# Recognition of a cupin domain by a minibinder

A phenylalanine stood out at the binding site, its ring lying near a strand of consecutive valines. It belonged to the target, a cupin type-1 domain-containing protein from Pezizomycotina, which was paired with a 70-residue minibinder. All structures and binding outcomes described here were computed, not measured.

Target sequence: MRLTPLAQLRVSKHNIPACPSALESHFSQVGVVTPQWRYTMYQTSHFHSTSHEVLGISSGSAKLCFGHEDNPGKVVEQVSAGDVVVIPAGVAHRLLDDIEGGFQMVGCYPKGCSWDMCYGSEGEEDKVKGISKVHWFTKDSVYGDEGPVLDV

Starting binder: MRLIILIPAFNEKEAIKKFKRLIKVAKKYKSKKSEKKLKKQKKKFKKEAKKNIKFPYNLGALEIDASKFQ

Co-folded model of the target and the binder:
């Protein structure tokens, strides 16, 4: 069965306005991740050991740091409303700068998953060992049956 | 609008393998910006590889402009 242009356009229409409800509707329609919250990003570097995370930027713009600020391999990225960020389990992230004020995101996790909070602290060794057991996506969280998330 | 995917690597062997794969992915999705960034980050990684890495080394963000491959 060939998908209609409207169904394929729904994936390609990821350019729809970045309001929280539109992002939540898109992720829910694709059905790979479930929207769970609307919030800004915490200013302390943290990661999740139990789940990958998909963020839809719903308002404003921000500078974000990935991989912890003390890591030579850190990535600093400016994001804005309409962007989608896929954060694998174990990748630290934090807010560096809320550029205009009012930076907001929709946070999503694979169906049936919940997230924990890890900081790289002593005592988290068993949680860190669990990161390698978090299976990668079998469908693209943004595009469905195929897309860049599956090719990485 | 962009799709940004963070890509960790835990050692030099894994990182080199992933850089090669990610450059191919950037070409597949016609993201010349990501291709250029990944090559630059590979160069930076090679300069940094002599140091003790405390956390997974992030290879960079793969950025895909969704409007361009529709």
């Amino acid at each position: 069965m060939r998908l209609t242009p409207l169904a394929q356009l729904r994936v390609s229409k990821h350019n729809i306005p970045a309001c929280p409800s539109a992002l939540e509707s898109h992720f829910s329609q694709v059905g790979v991740v479930t929207p769970q919250w609307r919030y800004t990003m915490y200013q302390t570097s943290h990661f999740h050991s139990t789940s990958h995370e998909v963020l839809g930027i719903s308002s404003g713009s921000a500078k974000l740091c990935f991989g912890h600020e003390d890591n030579p391999g850190k990535v600093v990225e400016q994001v804005s409303a309409g962007d989608v960020v896929v954060i694998p389990a174990g990748v630290a992230h934090r807010l560096l700068d809320d550029i205009e004020g009012g930076f907001q995101m929709v946070g999503c996790y694979p169906k049936g998953c919940s997230w924990d909070m890890c900081y790289g602290s002593e005592g988290e060794e068993d949680k860190v060992k669990g990161i390698s057991k978090v299976h990668w996506f079998t469908k693209d969280s943004v595009y469905g049956d195929e897309g860049p998330v599956l090719d990485v | 609008m962009r799709l940004i995917i963070l890509i960790p690597a835990f050692n030099e062997k894994e990182a080199i393998k992933k850089f090669k794969r990610l450059i191919k992915v950037a070409k597949k999705y016609k993201s010349k910006k990501s291709e250029k960034k990944l090559k630059k980050q590979k160069k930076k990684f090679k300069k940094e590889a002599k140091k003790n890495i405390k956390f997974p080394y992030n290879l960079g963000a793969l950025e895909i402009d969704a409007s361009k491959f529709q």

The binder's first strand formed backbone hydrogen bonds with target V84 and V86, while its first helix met target D151 and V152. Each mutant was built from and compared with the working design, the best binder up to that point.

## 1. P to N at position 8

Binder P8, in the first strand, rested against target P88 and V91. The mutation seemed to enhance predicted affinity greatly.

N8 kept the V91 contact and hydrogen-bonded to the backbone of target A89, while binder F10 gained target S132. The amide probably helped by offering a hydrogen-bond donor, which proline lacks. This mutant became the working design.

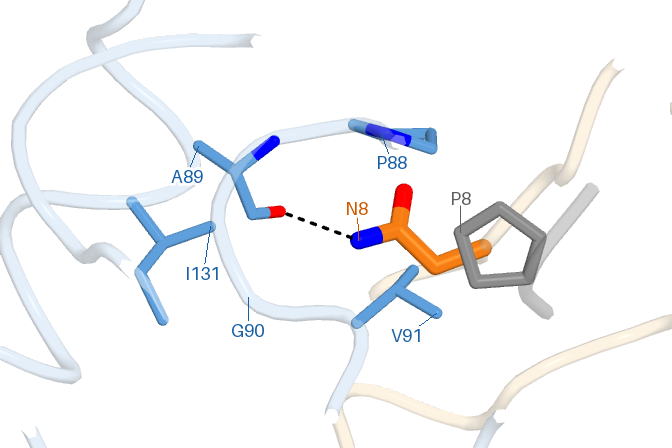
P to N at position 8, with the old side chain gray, the new one orange, and target P88, A89 and V91 blue. Here and below, any dashes link polar atoms that lie close in one sampled model; only those that persist from model to model count as bonds in the text.

## 2. L to M at position 3, Y to L at position 57

Binder L3, in the first strand, touched target V84, Y143 and P148; Y57, in the second, touched target G73. According to the structural model, the pair sharply decreased binding.

M3 traded V84 for target V142 and V149, L57 found no lasting partner, and the binder shifted. Either mutation could have been responsible, and neither was kept.

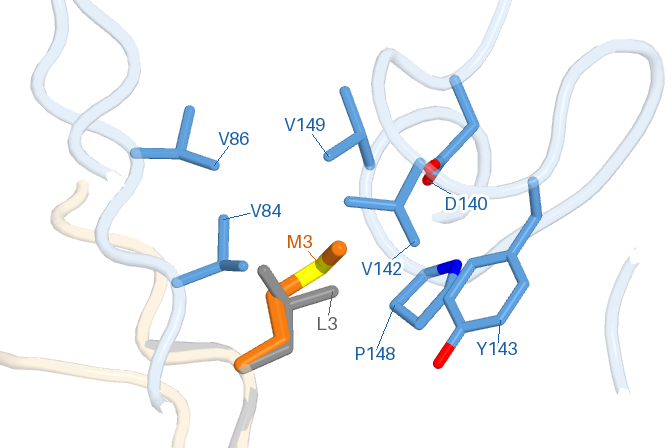
L to M at position 3, with target V84, V142, Y143 and P148.

## 3. M to W at position 1, G to I at position 60

The binder's terminal M1 lay against target G82, and its second-strand G60 grazed target V75. On evaluation, this mutant was predicted to be a looser binder than the working design.

W1 added target V84, and I60 made no stable contact. The binder moved and N8 lost its hydrogen bond, suggesting that the added bulk was poorly accommodated.

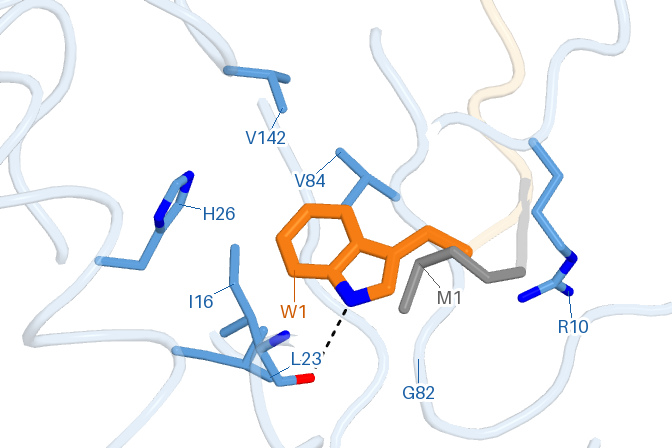
M to W at position 1, with target G82 and V84.

## 4. I to V at position 5, Q to K at position 41

Binder I5, in the first strand, nestled among target V86, P148, V149 and V152; Q41, in the second helix, skimmed target G73 to V75. The computed verdict was detrimental.

V5 reached target W136 but lost P148 and V149. K41 hydrogen-bonded to the G73 backbone as binder Y57 and N58 lost their contacts there. Thinner nonpolar packing may have outweighed the new bond.

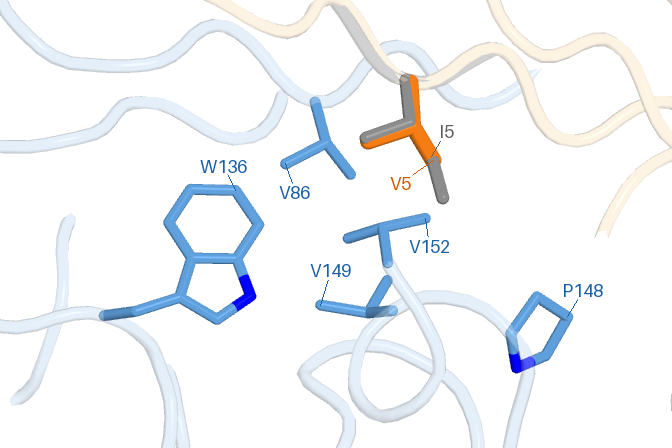
I to V at position 5, with target V86, W136, P148 and V149.

## 5. L to A at position 6

Binder L6, in the first strand, fitted against target F66, P88 and V91. After the mutation, the binder was expected to hold on far more loosely than the working design.

A6 retained F66 and its backbone bond to target V86, but lost P88 and V91. Strand pairing apparently could not compensate for the missing side-chain packing.

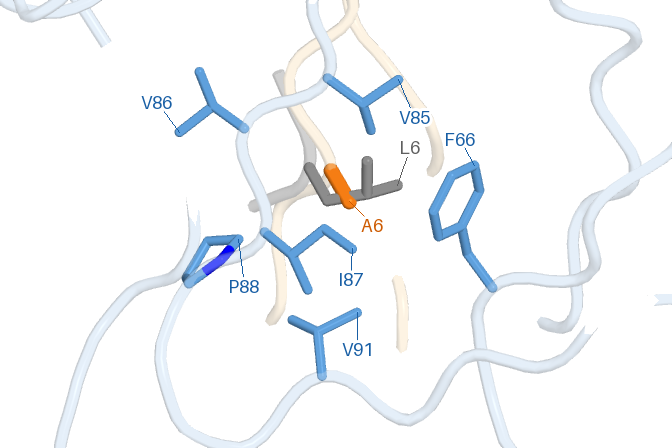
L to A at position 6, with target F66, P88 and V91.

## 6. R to K at position 2, F to W at position 10

Binder R2, in the first strand, formed salt bridges with target E77 and D83; loop residue F10 covered target I131 and S132. The pair seemed to diminish predicted affinity severely.

K2 bridged only to D83, and W10 touched only I131. Lysine may span two carboxylates less readily than arginine, although the cost could not be assigned to either mutation.

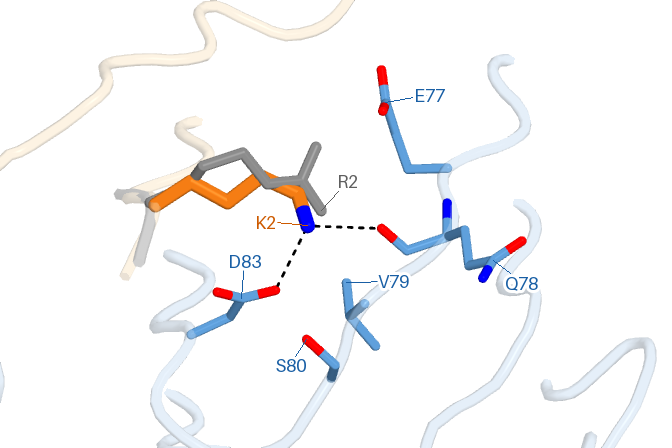
R to K at position 2, with target E77 and D83.

## 7. V to A at position 25, E to R at position 63

Binder V25, in the first helix, contacted target D151 and V152; second-strand E63 sat near the like charge of target E77. In the model, these mutations decreased binding.

A25 only brushed D151, and R63 formed no salt bridge with E77. Lost helix packing plausibly outweighed any relief from repulsion.

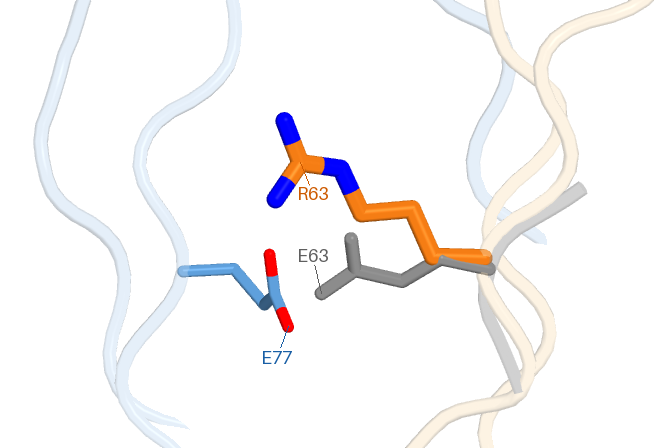
E to R at position 63, with target E77.

## 8. I to T at position 4

Binder I4 paired through its backbone with target V84 and V86 and leaned on target V85. The resulting mutant was modelled as a looser binder than the working design.

T4 preserved these contacts, but binder R2 lost its salt bridge to target D83 and its bond to target Q78. A polar group against valine may have unsettled this end of the strand.

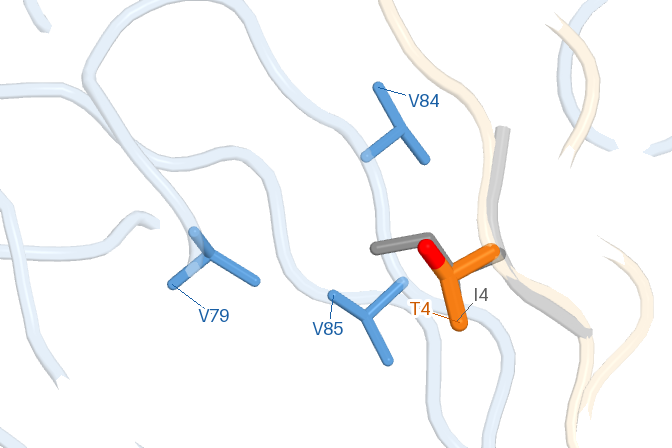
I to T at position 4, with target V79, V84 and V85.

## 9. I to Q at position 5

Binder I5 occupied the nonpolar patch of target V86, P148, V149 and V152. The computation judged its replacement strongly detrimental.

Like valine earlier, Q5 gained target W136 and lost P148 and V149. Burying an amide without a hydrogen-bond partner probably added a penalty.

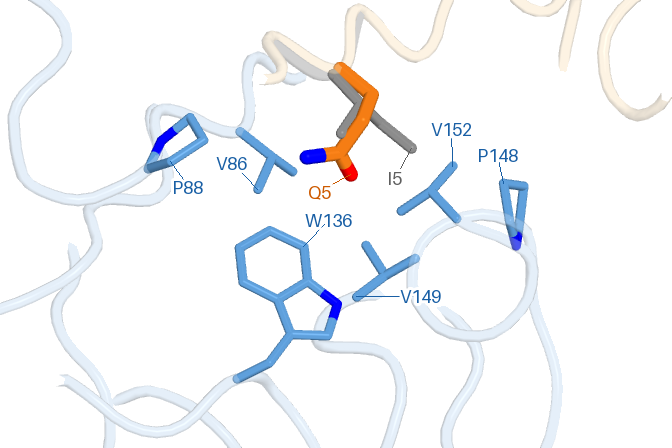
I to Q at position 5, with target V86, W136, P148 and V149.

## 10. N to Q at position 8, E to V at position 63

Binder N8 bonded to target A89 and touched target V91, while E63 lay near target E77. After both mutations, the predicted hold was about as tight as that of the working design, which was retained.

Q8 reproduced the asparagine's contacts, suggesting that either amide could serve. V63 removed the like charge without evident benefit.

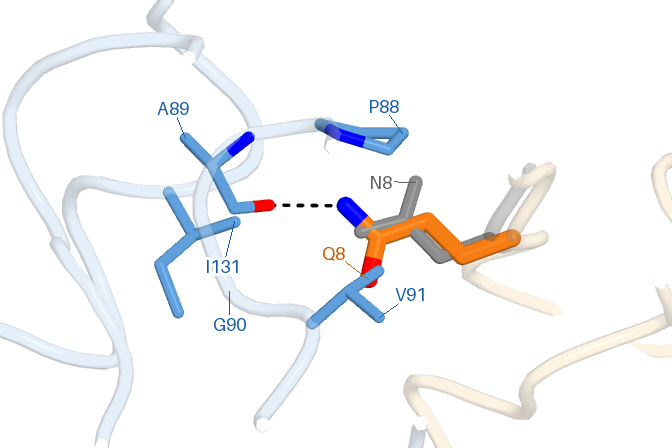
N to Q at position 8, with target A89 and V91.

## 11. F to K at position 10

Binder F10 lay across target I131 and S132. The mutation seemed to diminish modelled affinity greatly.

K10 lost I131 and scarcely reached S132. A flexible, charged chain was probably a poor substitute for the ring's broad nonpolar face.

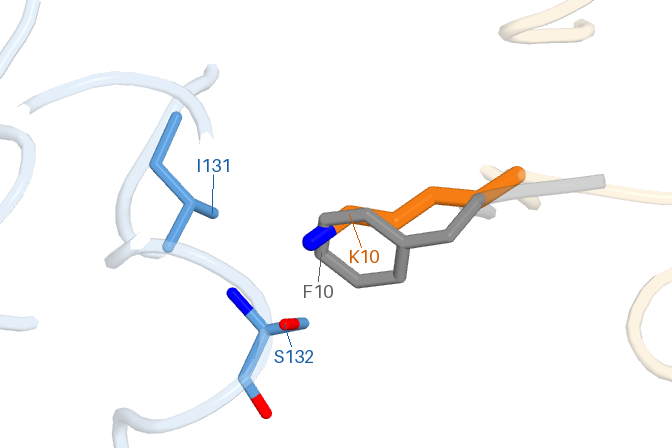
F to K at position 10, with target I131 and S132.

## 12. L to I at position 6, Y to F at position 29

Binder L6 touched target F66, P88 and V91; Y29, in the first helix, met target P148 and hydrogen-bonded to target D151. According to the model, the pair markedly decreased binding.

I6 kept the leucine's partners, but F29 only grazed D151. The binder shifted, losing polar links to target A89, E77 and P72. The tyrosine hydroxyl may have helped anchor it, though that effect was not isolated.

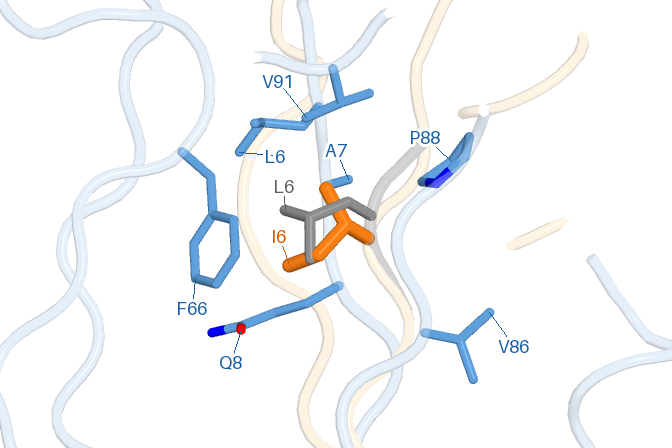
L to I at position 6, with target F66, P88 and V91.

## 13. L to I at position 6, L to M at position 62

Binder L6 sat against target F66, P88 and V91, whereas second-strand L62 hardly reached target V152. The combination gave a predicted looser binder than the working design.

I6 again kept its partners, and M62 had no persistent one. The binder again shifted and lost the bond to target A89, hinting that isoleucine's branching near the backbone disturbed the fit.

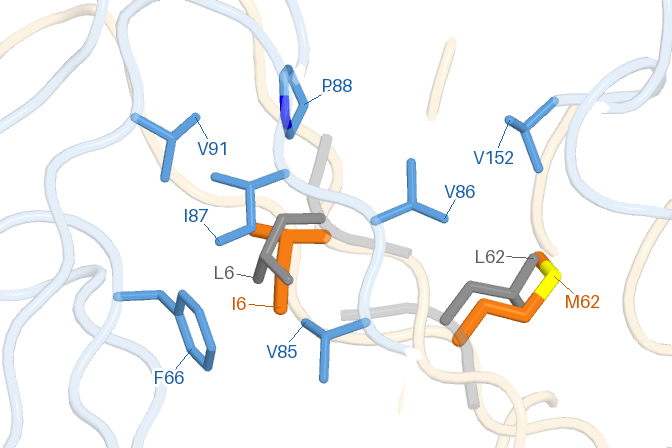
L to I at position 6 and L to M at position 62, with target F66, V91 and V152.

## 14. L to V at position 3, I to V at position 5

Binder L3 and I5 together covered target V84, V86, Y143, P148, V149 and V152. The modelled verdict was unfavorable.

V3 touched target V142 and Y143, and V5 touched target V86 and W136. Neither reached P148, so the shorter chains probably left this surface underfilled.

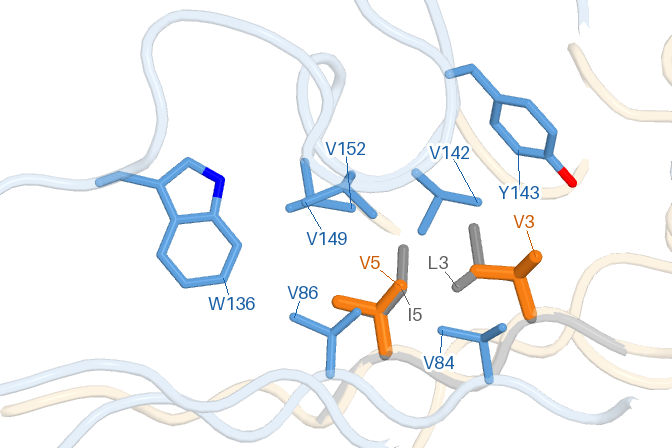
L to V at position 3 and I to V at position 5, with target V84, V86, W136 and Y143.

## 15. L to F at position 6, I to A at position 64

Binder L6 contacted target F66, P88 and V91, and second-strand I64 contacted target P148. After these mutations, the computed hold was much looser than the working design's.

Binder F6 gained target V75 and V85 but lost V91; A64 still met P148. The binder moved and its K37 lost a salt bridge to target E77, perhaps because the ring needed more room.

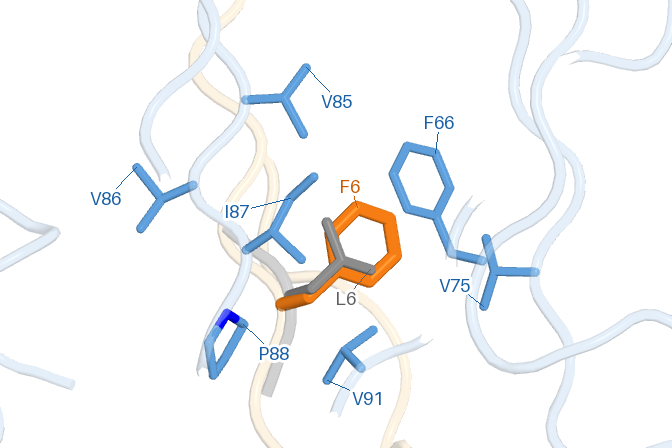
L to F at position 6, with target F66, V75, V85 and V91.

## 16. L to K at position 6

Binder L6 filled the space beside target F66, P88 and V91. Lysine seemed to reduce predicted affinity steeply.

K6 touched target F66 and I87 but left P88 and V91, and binder K37 lost its salt bridge. Placing a charge among these nonpolar groups was probably costly.

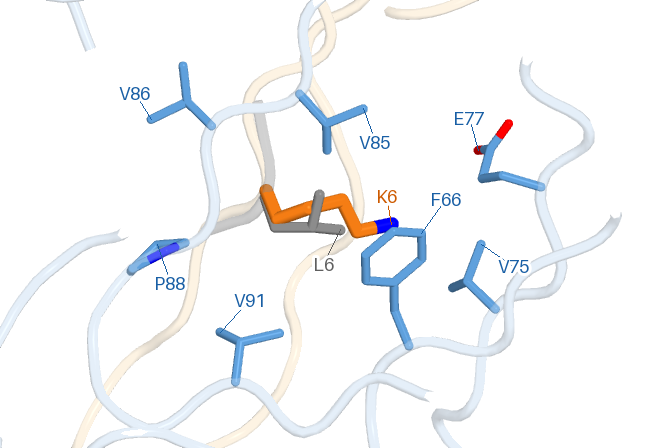
L to K at position 6, with target F66, P88 and V91.

## 17. R to N at position 21, I to W at position 53

Binder R21, in the first helix, hydrogen-bonded to the backbones of target D151 and V152; loop residue I53 had no stable target contact. According to the model, the pair increased binding.

N21 kept only the D151 bond. W53 settled on target P72 and G73, while binder N52 reached P72 and binder K54 reached target H68. The indole plausibly helped by covering this loop, though neither mutation was tested alone. Both entered the working design.

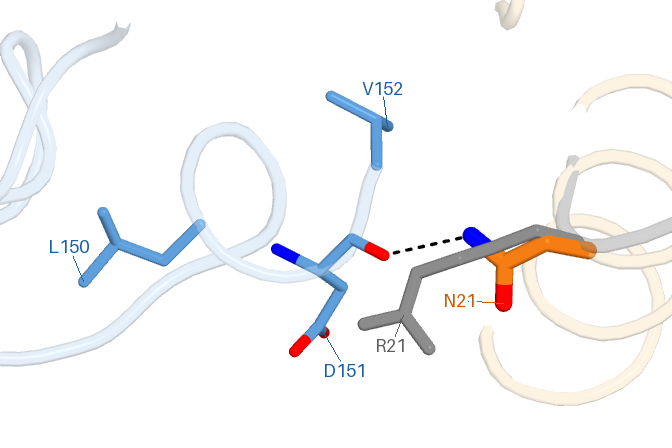
R to N at position 21, with target D151 and V152.

## 18. L to A at position 6, N to R at position 21

Binder L6 still met target F66, P88 and V91, and N21 bonded to target D151. This mutant was predicted to be a far looser binder than the working design.

R21 regained target V152, but A6 lost P88 and V91. Since alanine alone had been damaging, it was the likelier cause.

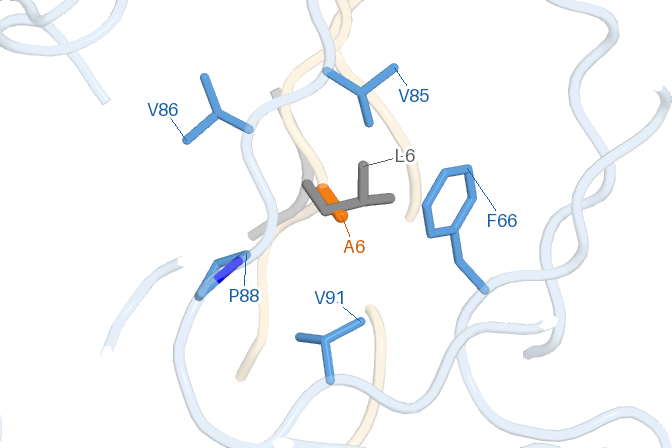
L to A at position 6, with target F66, P88 and V91.

## The final design and the target's preferences

Mutant 17 was the best overall and was predicted to bind far better than the start. It carried P to N at position 8, R to N at position 21 and I to W at position 53.

Final binder: MRLIILINAFNEKEAIKKFKNLIKVAKKYKSKKSEKKLKKQKKKFKKEAKKNWKFPYNLGALEIDASKFQ

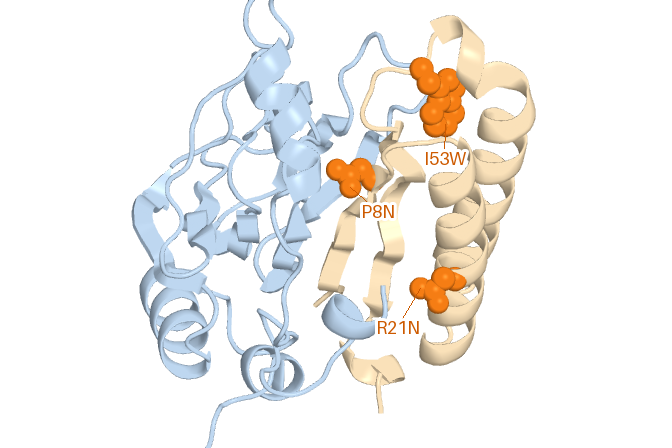
The final complex, with the target pale blue, the binder pale orange, and side chains that differ from the start as orange spheres.

The predictions favored a binder strand paired with target V84 to V86 and bearing well-fitted nonpolar side chains: isoleucines at positions 4 and 5, and leucine at 6 against target F66. They also favored an amide at position 8 for the target A89 backbone and phenylalanine at 10 against target I131. Paired mutations gave less direct support to binder R2 near the target's acidic residues, L3 on its nonpolar patch, V25 and Y29 beside target D151, and W53 on target P72.

The models disfavored polar or charged replacements at positions 4, 5, 6 and 10, shorter chains along the first strand, and every mutant that replaced binder L6. Removing the negative charge at binder position 63 brought no predicted gain in either combination tried.